Student: The target is a SAM domain-containing protein from land plants: MYTALTLKAESVDNFLQSLGLEKYAITFQAEEVDMAALVHMTDEDLKAIGIPMGPRKKIILALETRI
The starting antibody Fv is: VH: QVQLQQSGAELVRPGTSVKISCKASGYTFTDNIMGWVKQRPGHGLEWIGDILPKDGKTNYNEKFKGKATLTADTSSSTAYMQLSSLTSEDSAVYFCATRDDLEAYWGQGTTLTVSS VL: DIQMTQSSSSFSVSLGDRTTITCKASEDINYRLAWFQQKPGNAPRLLISGASVRLTGVPSRFSGSGSGKDYTLSITSLQTEDVATYYCQQTDSDPLTFGGGTKLEIK

Modelled complex:
Amino acid sequence: MYTALTLKAESVDNFLQSLGLEKYAITFQAEEVDMAALVHMTDEDLKAIGIPMGPRKKIILALETRI
Amino acid sequence: QVQLQQSGAELVRPGTSVKISCKASGYTFTDNIMGWVKQRPGHGLEWIGDILPKDGKTNYNEKFKGKATLTADTSSSTAYMQLSSLTSEDSAVYFCATRDDLEAYWGQGTTLTVSS
Amino acid sequence: DIQMTQSSSSFSVSLGDRTTITCKASEDINYRLAWFQQKPGNAPRLLISGASVRLTGVPSRFSGSGSGKDYTLSITSLQTEDVATYYCQQTDSDPLTFGGGTKLEIK
Repeated sequence: MYTALTLKAESVDNFLQSLGLEKYAITFQAEEVDMAALVHMTDEDLKAIGIPMGPRKKIILALETRI
Repeated sequence: QVQLQQSGAELVRPGTSVKISCKASGYTFTDNIMGWVKQRPGHGLEWIGDILPKDGKTNYNEKFKGKATLTADTSSSTAYMQLSSLTSEDSAVYFCATRDDLEAYWGQGTTLTVSS
Repeated sequence: DIQMTQSSSSFSVSLGDRTTITCKASEDINYRLAWFQQKPGNAPRLLISGASVRLTGVPSRFSGSGSGKDYTLSITSLQTEDVATYYCQQTDSDPLTFGGGTKLEIK
């Protein structure tokens, strides 16, 4: 999967910050998720690590930016 | 707010070339991938390729390599698609499209008719 | 290339009913699927991304589901404005590919 946001983000922290989701950074750090892993996460994966529905939608939409 | 304004309809002869423009406004043109889609009756939607305007990097559907050339002019916030060696198979509506993390935006479409 | 098959090209449904539109990929696309709505004379409209995530402004009567190769778009409480052609698209690998479309009509 290839998107403009995943090209620009150097880290999960930077990616989350660009979405206003920096409060969830510790959750991704605890799961040892880097950008290579993040781009493959589904809505179910995000739910499984405890990300609430609103932030999950923001993340998924930011990862899927090609048409 | 966000607008993709495409150039007007084209009626052209086989064997010629055409350049379709897509002028963007209301968002950061350089940082968002611009995709191009072909639509013909009976053939549905076909992805032609995309371009990142910031560095001009393109990805093409193999079917359209040699047919389509995608470029972007960051100073005018305009993406272009040139179609070469036109045949009747190229008669279609062509769309530019982009999306961010909130919404998708489409041009209005450009109808190309290739007629002998 | 990943082939996307929408097995029904069209069908008619009564107002207020529920309907589903199916989309099958030739290989596992891992939820990387979008649904588009297109009305005559208009550009397509992105409804759902990531198999199940509705974009802003998309009514809740639209929902997406599925996994692996098999995905569905569900429309409940069908309204007259839902008359359109619906396309799936896989975004897992290049070239990005669309299904052939499913035209939805009201009886």
Where do they meet?

Tutor: The structures and binding changes here are all computed, with no measurement to confirm them. Numbering is sequential along each chain; H: and L: mark the binder's heavy and light chains, and target residues have no prefix.

The target's tail, Glu64 to Ile67, lies between the two chains. Arg66 forms salt bridges with H:Asp50 and L:Asp94, while H:Trp47, H:Ala97, H:Arg99, H:Trp106 and L:Leu96 surround Ile67. CDR-L2 rests on the helix carrying Lys57, Ile60 and Leu61, CDR-L1 meets the stretch from Val39 to Glu44, and CDR-H1 reaches Lys8.

Student: Give me a call on H:R99S together with L:Y31R: keep, cut, or indifferent?

Tutor: Cut; predicted binding worsens. H:Arg99 in CDR-H3 hydrogen-bonds to the Glu64 backbone and lies against Glu64, Thr65 and Ile67. L:Tyr31 in CDR-L1 touches Thr42 and hydrogen-bonds to Glu44. The variant has no reliable pose. Serine is probably too short to replace arginine along the tail, but neither substitution can be blamed alone.

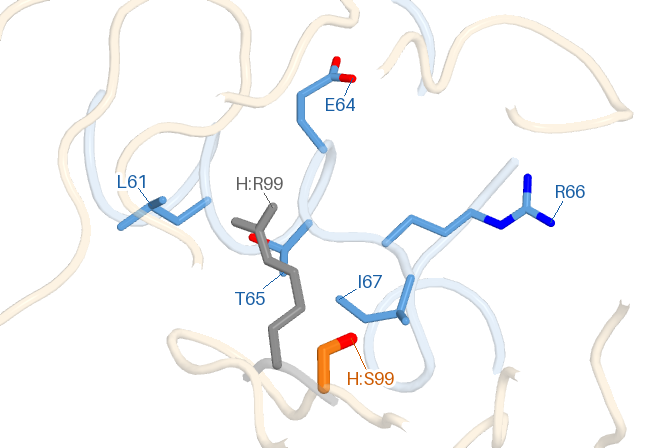
H:R99S near target Glu64, Thr65 and Ile67, with the old side chain gray, the new one orange and target residues blue. Here and below, any dashes link polar atoms that lie close in one sampled model; the discussion ignores those that don't recur across predictions.

Student: Is binding preserved, improved, or reduced following L:V53G?

Tutor: Preserved, in the prediction. L:Val53 in CDR-L2 sits against Lys57, Ile60 and Leu61, whereas glycine only grazes Leu61. L:Leu96 also loses Ile67, but L:Phe36 picks it up and L:Tyr31 reaches Asp43, which may compensate. Valine stays.

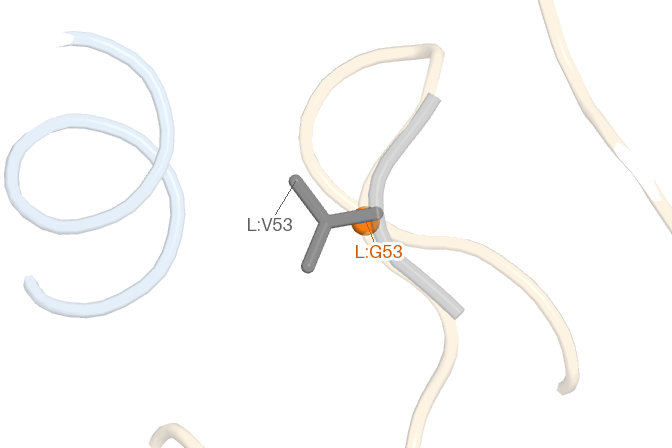
L:V53G with the old binder laid onto the new pose, and no target residue close enough to draw.

Student: Does L:Y31H weaken or strengthen binding?

Tutor: It is predicted to strengthen it, so this becomes the working design. Histidine keeps tyrosine's contact with Thr42 and gives up the hydrogen bond to Glu44. The smaller ring may fit more comfortably, though the contacts don't explain the gain.

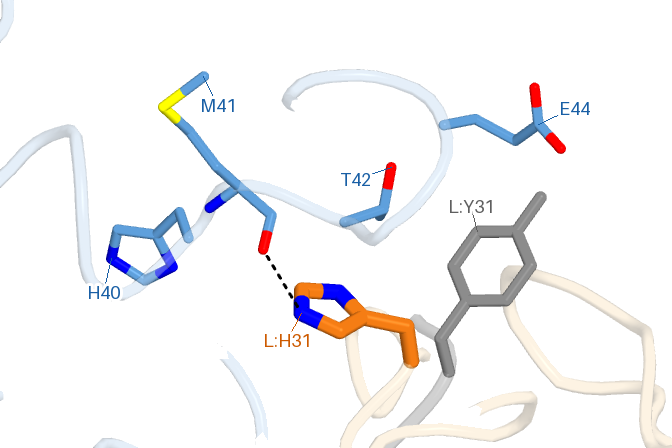
L:Y31H beside target His40, Met41, Thr42 and Glu44.

Student: Does L:S49D leave binding unchanged?

Tutor: No, predicted binding drops sharply, and serine stays. This framework residue only brushes Ile60, Leu61 and Glu64; with aspartate, no dependable pose emerges. A carboxylate is likely unwelcome between hydrophobic side chains and another negative charge.

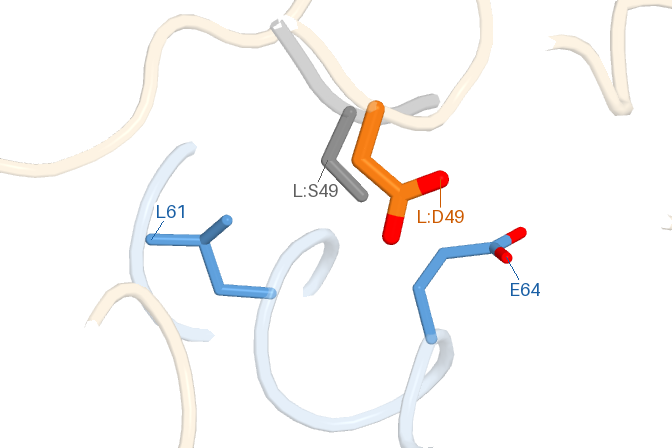
L:S49D laid onto the earlier design's pose, near target Leu61 and Glu64.

Student: Would H:I33V hurt how this binder sticks to the target?

Tutor: No, no real effect is expected. H:Ile33 in CDR-H1 skims Thr65 and Arg66. Valine, one carbon smaller, meets Ala4 instead, as does H:Leu52. That looks like an even trade of minor contacts, and the working design keeps isoleucine.

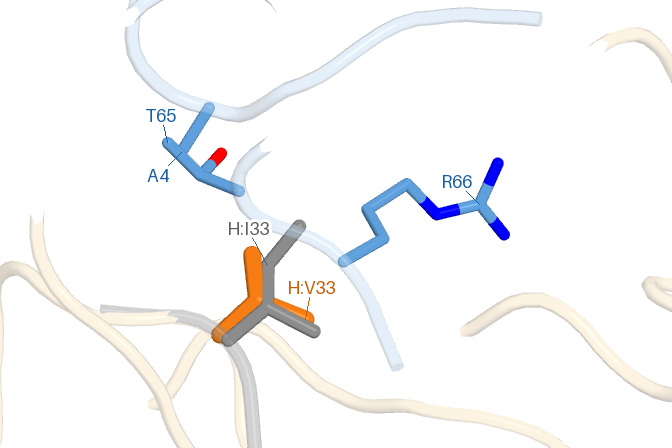
H:I33V with target Ala4, Thr65 and Arg66.

Student: Tighter or looser binding after H:A97I?

Tutor: Looser, as modelled, so alanine remains. Both side chains touch Ile67 from the base of CDR-H3, but with isoleucine, H:Trp106 loses its own contact there, and H:Lys54 comes close to the like-charged Lys8. The extra bulk probably crowds the pocket and shifts the target.

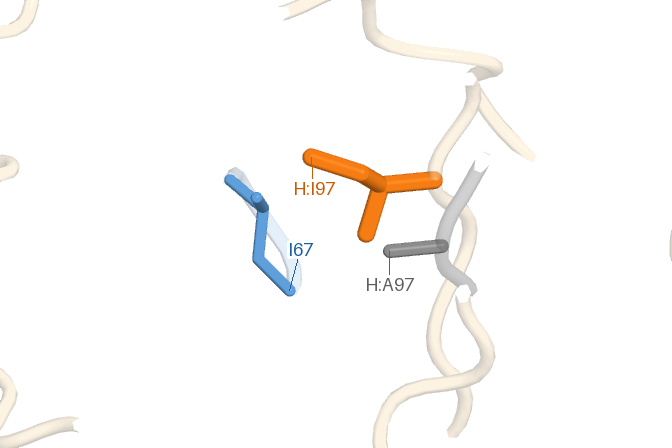
H:A97I next to target Ile67.

Student: What's your call on H:G35E: keep, cut, or indifferent?

Tutor: Cut; computed binding worsens. H:Gly35 in CDR-H1 hardly reaches Ile67. Glutamate presses against Arg66 and Ile67 and forms a salt bridge with Arg66. L:Gln89 also gains Ile67, and L:Arg54 makes a backbone hydrogen bond with Lys57. However, H:Trp47 loses its hydrogen bond to the Ile67 backbone. That loss, plus the cost of burying a charge, may outweigh the additions.

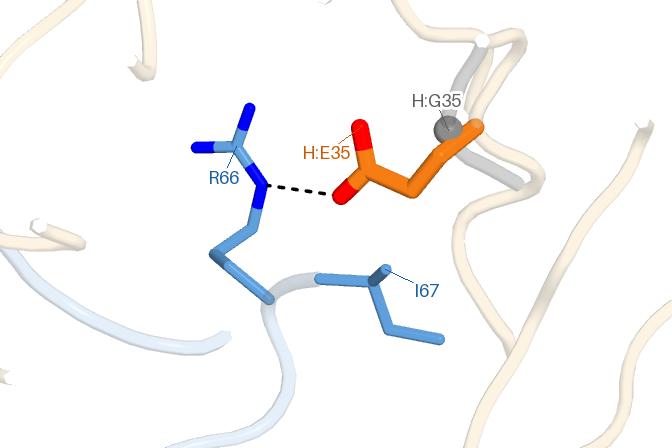
H:G35E alongside target Arg66 and Ile67.

Student: Is binding preserved, improved, or reduced following L:R32K with L:D92Y?

Tutor: Improved, by prediction, and both enter the working design. In CDR-L1, lysine keeps arginine's hydrogen bond to the Val39 backbone and adds a salt bridge with Glu64, while L:Asn30 gains a hydrogen bond to the His40 backbone. Position L:92 in CDR-L3 has no lasting target contact as aspartate or tyrosine. The salt bridge is a plausible cause, but removing an acid could matter too, and the pair's effects can't be separated.

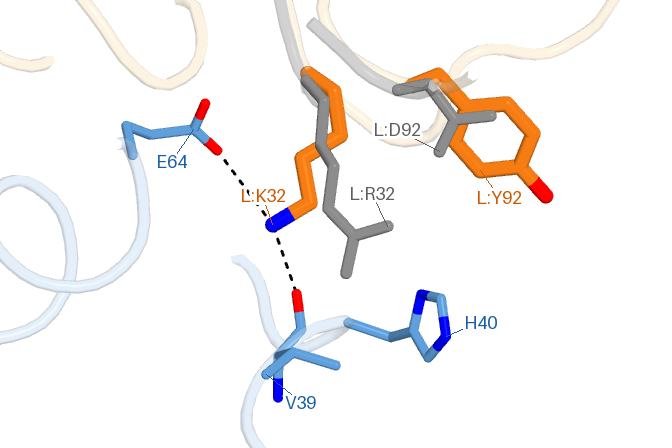
L:R32K and L:D92Y, with target Val39, His40 and Glu64.

Student: Does L:D94E weaken or strengthen binding?

Tutor: Neither; the prediction is steady, and aspartate stays. Either acid at this CDR-L3 position pairs with Arg66. The longer glutamate also lies against Met1 and Arg66, while L:Leu96 loses its Arg66 contact. The charge seems to work at either length.

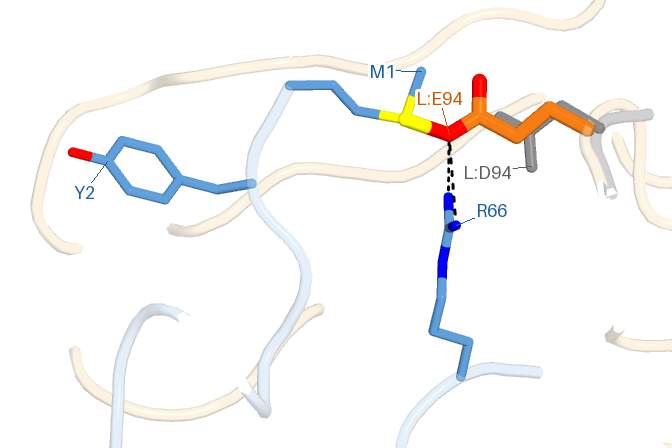
L:D94E near target Met1, Tyr2 and Arg66.

Student: Does H:L52D leave binding unchanged?

Tutor: No, predicted binding goes up, and the substitution is carried forward. H:Leu52 in CDR-H2 has no consistent contact in the working design, whereas aspartate forms a salt bridge with Lys8. An idle hydrophobic side chain gives way to a complementary charge, which likely explains the gain.

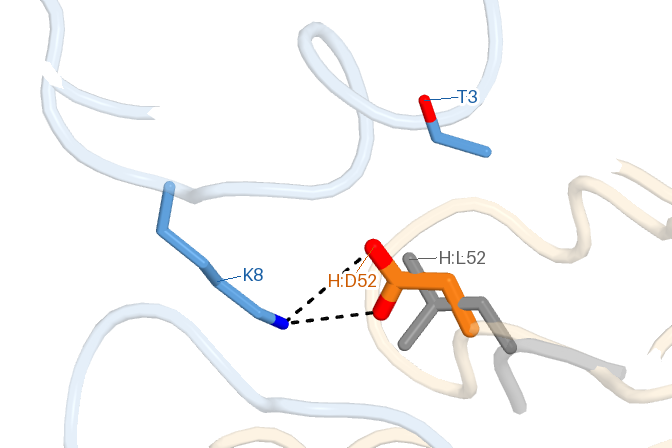
H:L52D with target Thr3 and Lys8.

Student: Would L:V53F hurt how the binder sticks?

Tutor: Yes, it's predicted to hurt badly, so valine is retained. Phenylalanine keeps valine's contacts with Lys57, Ile60 and Leu61 and adds Asp43, and L:Phe36 gains Ile67. But L:Leu55 comes off Leu61. Since glycine is tolerated here, I infer a size limit: the ring may wedge CDR-L2 away from its fit on the helix.

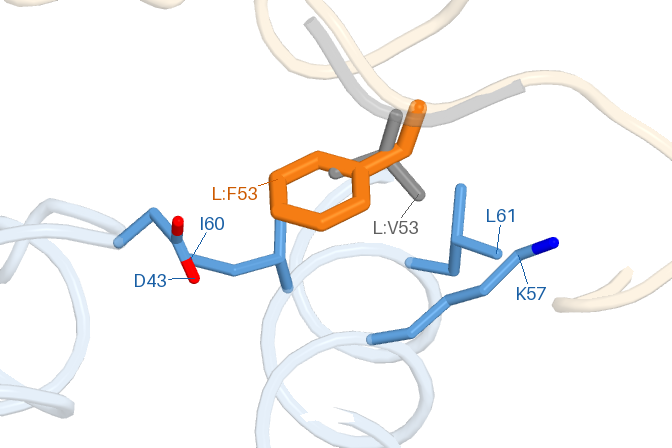
L:V53F among target Asp43, Lys57, Ile60 and Leu61.

Student: Tighter or looser after L:L96Q?

Tutor: Looser, in the model, and leucine stays. L:Leu96 in CDR-L3 rests against Arg66, while glutamine makes only glancing contact with Arg66 and Ile67. A polar amide is probably a poor replacement for a nonpolar surface beside the tail.

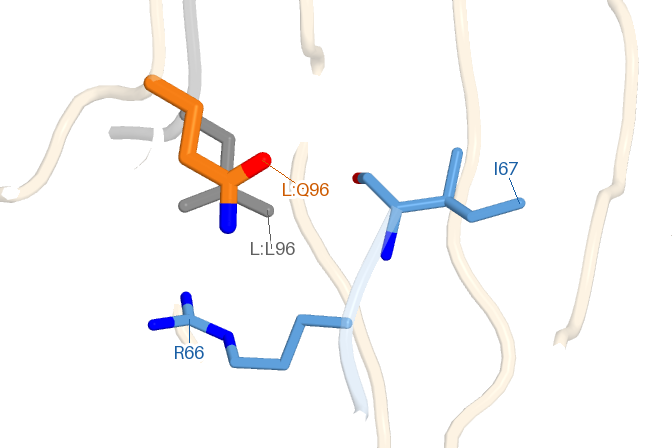
L:L96Q beside target Arg66 and Ile67.

Student: Keep, cut, or indifferent on H:D101E?

Tutor: Indifferent; predicted binding is flat, so the working design is unchanged. H:Asp101 in CDR-H3 touches Leu61 and Ala62, and glutamate extends to Leu19 as well. These nonpolar residues offer neither acid a charge partner, which may be why the extra reach earns nothing.

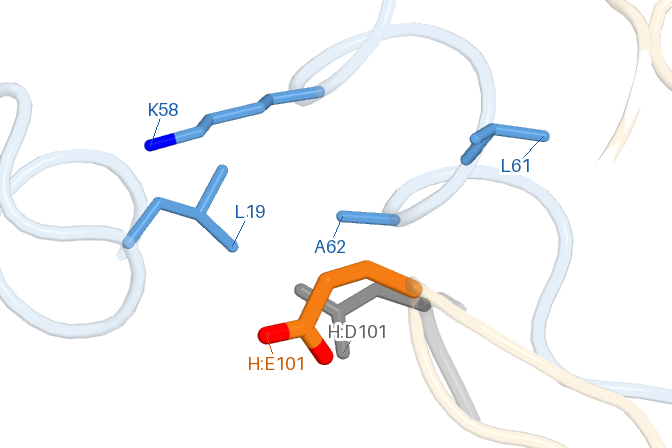
H:D101E with target Leu19, Lys58, Leu61 and Ala62.

Student: Is binding preserved, improved, or reduced following L:S49T?

Tutor: The prediction is reduced binding, so serine remains. Where serine lightly touches Ile60, Leu61 and Glu64, threonine's branched side chain sits against Glu64. Both threonine and aspartate are larger than serine and both fare worse, suggesting little spare room, with aspartate's charge perhaps adding to its penalty.

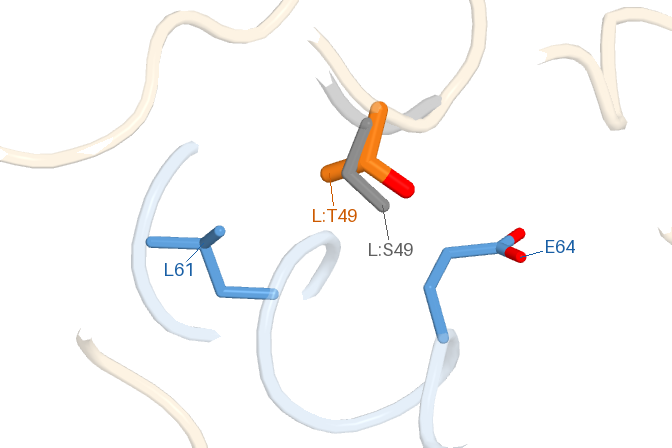
L:S49T near target Leu61 and Glu64.

Student: Does H:D100Y weaken or strengthen binding?

Tutor: It strengthens predicted binding and joins the working design. Neither aspartate nor tyrosine holds a stable target contact at this CDR-H3 position. The neighbours change instead: H:Leu102 now lies against Lys58, Leu61 and Ala62, while H:Asp101 leaves Ala62. The effect seems indirect, with the loop resettling to present a leucine to the helix.

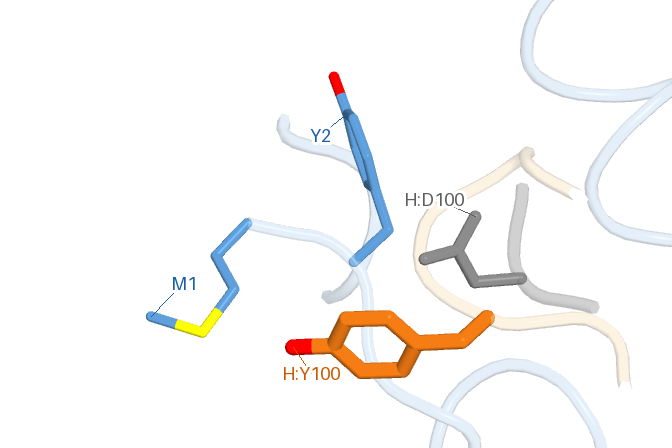
H:D100Y with target Met1 and Tyr2.

Student: Which design comes out best overall?

Tutor: That one, combining L:Y31H, L:R32K, L:D92Y, H:L52D and H:D100Y. It is predicted to bind far better than the start, with a confidently modelled interface: VH: QVQLQQSGAELVRPGTSVKISCKASGYTFTDNIMGWVKQRPGHGLEWIGDIDPKDGKTNYNEKFKGKATLTADTSSSTAYMQLSSLTSEDSAVYFCATRYDLEAYWGQGTTLTVSS VL: DIQMTQSSSSFSVSLGDRTTITCKASEDINHKLAWFQQKPGNAPRLLISGASVRLTGVPSRFSGSGSGKDYTLSITSLQTEDVATYYCQQTYSDPLTFGGGTKLEIK

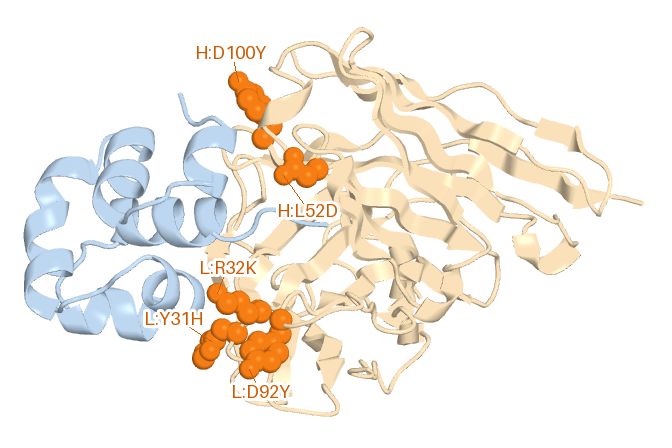
The whole final complex, with the target pale blue, the binder pale orange and side chains that differ from the start as orange spheres.

Student: So what does this target want from a binder?

Tutor: The predictions favor a close fit around its tail. Arg66 is met by acids at H:50 and L:94, with leucine at L:96. Ile67 sits among H:Trp106, L:Phe36 and a small H:Ala97, its backbone bonded to H:Trp47. H:Arg99 runs along the tail and bonds to the Leu61 and Glu64 backbones, though it is never varied alone, and L:Thr91 also bonds to Glu64.

Around that core, they favor an acid at H:52 for Lys8, and modest hydrophobic side chains at L:53, L:55 and H:102 for the Leu61 helix, the last apparently helped by H:Tyr100. CDR-L1 does well with histidine against Thr42, and with L:Asn30 and L:Lys32 bonding to the His40 and Val39 backbones. The L:Lys32 salt bridge to Glu64 does not persist in the final model, so I wouldn't rely on it.

They disfavor added bulk at H:97, L:49 and L:53, an acid at L:49 or H:35, and a polar amide at L:96. Extra contacts that displace existing ones tend to bring no predicted gain.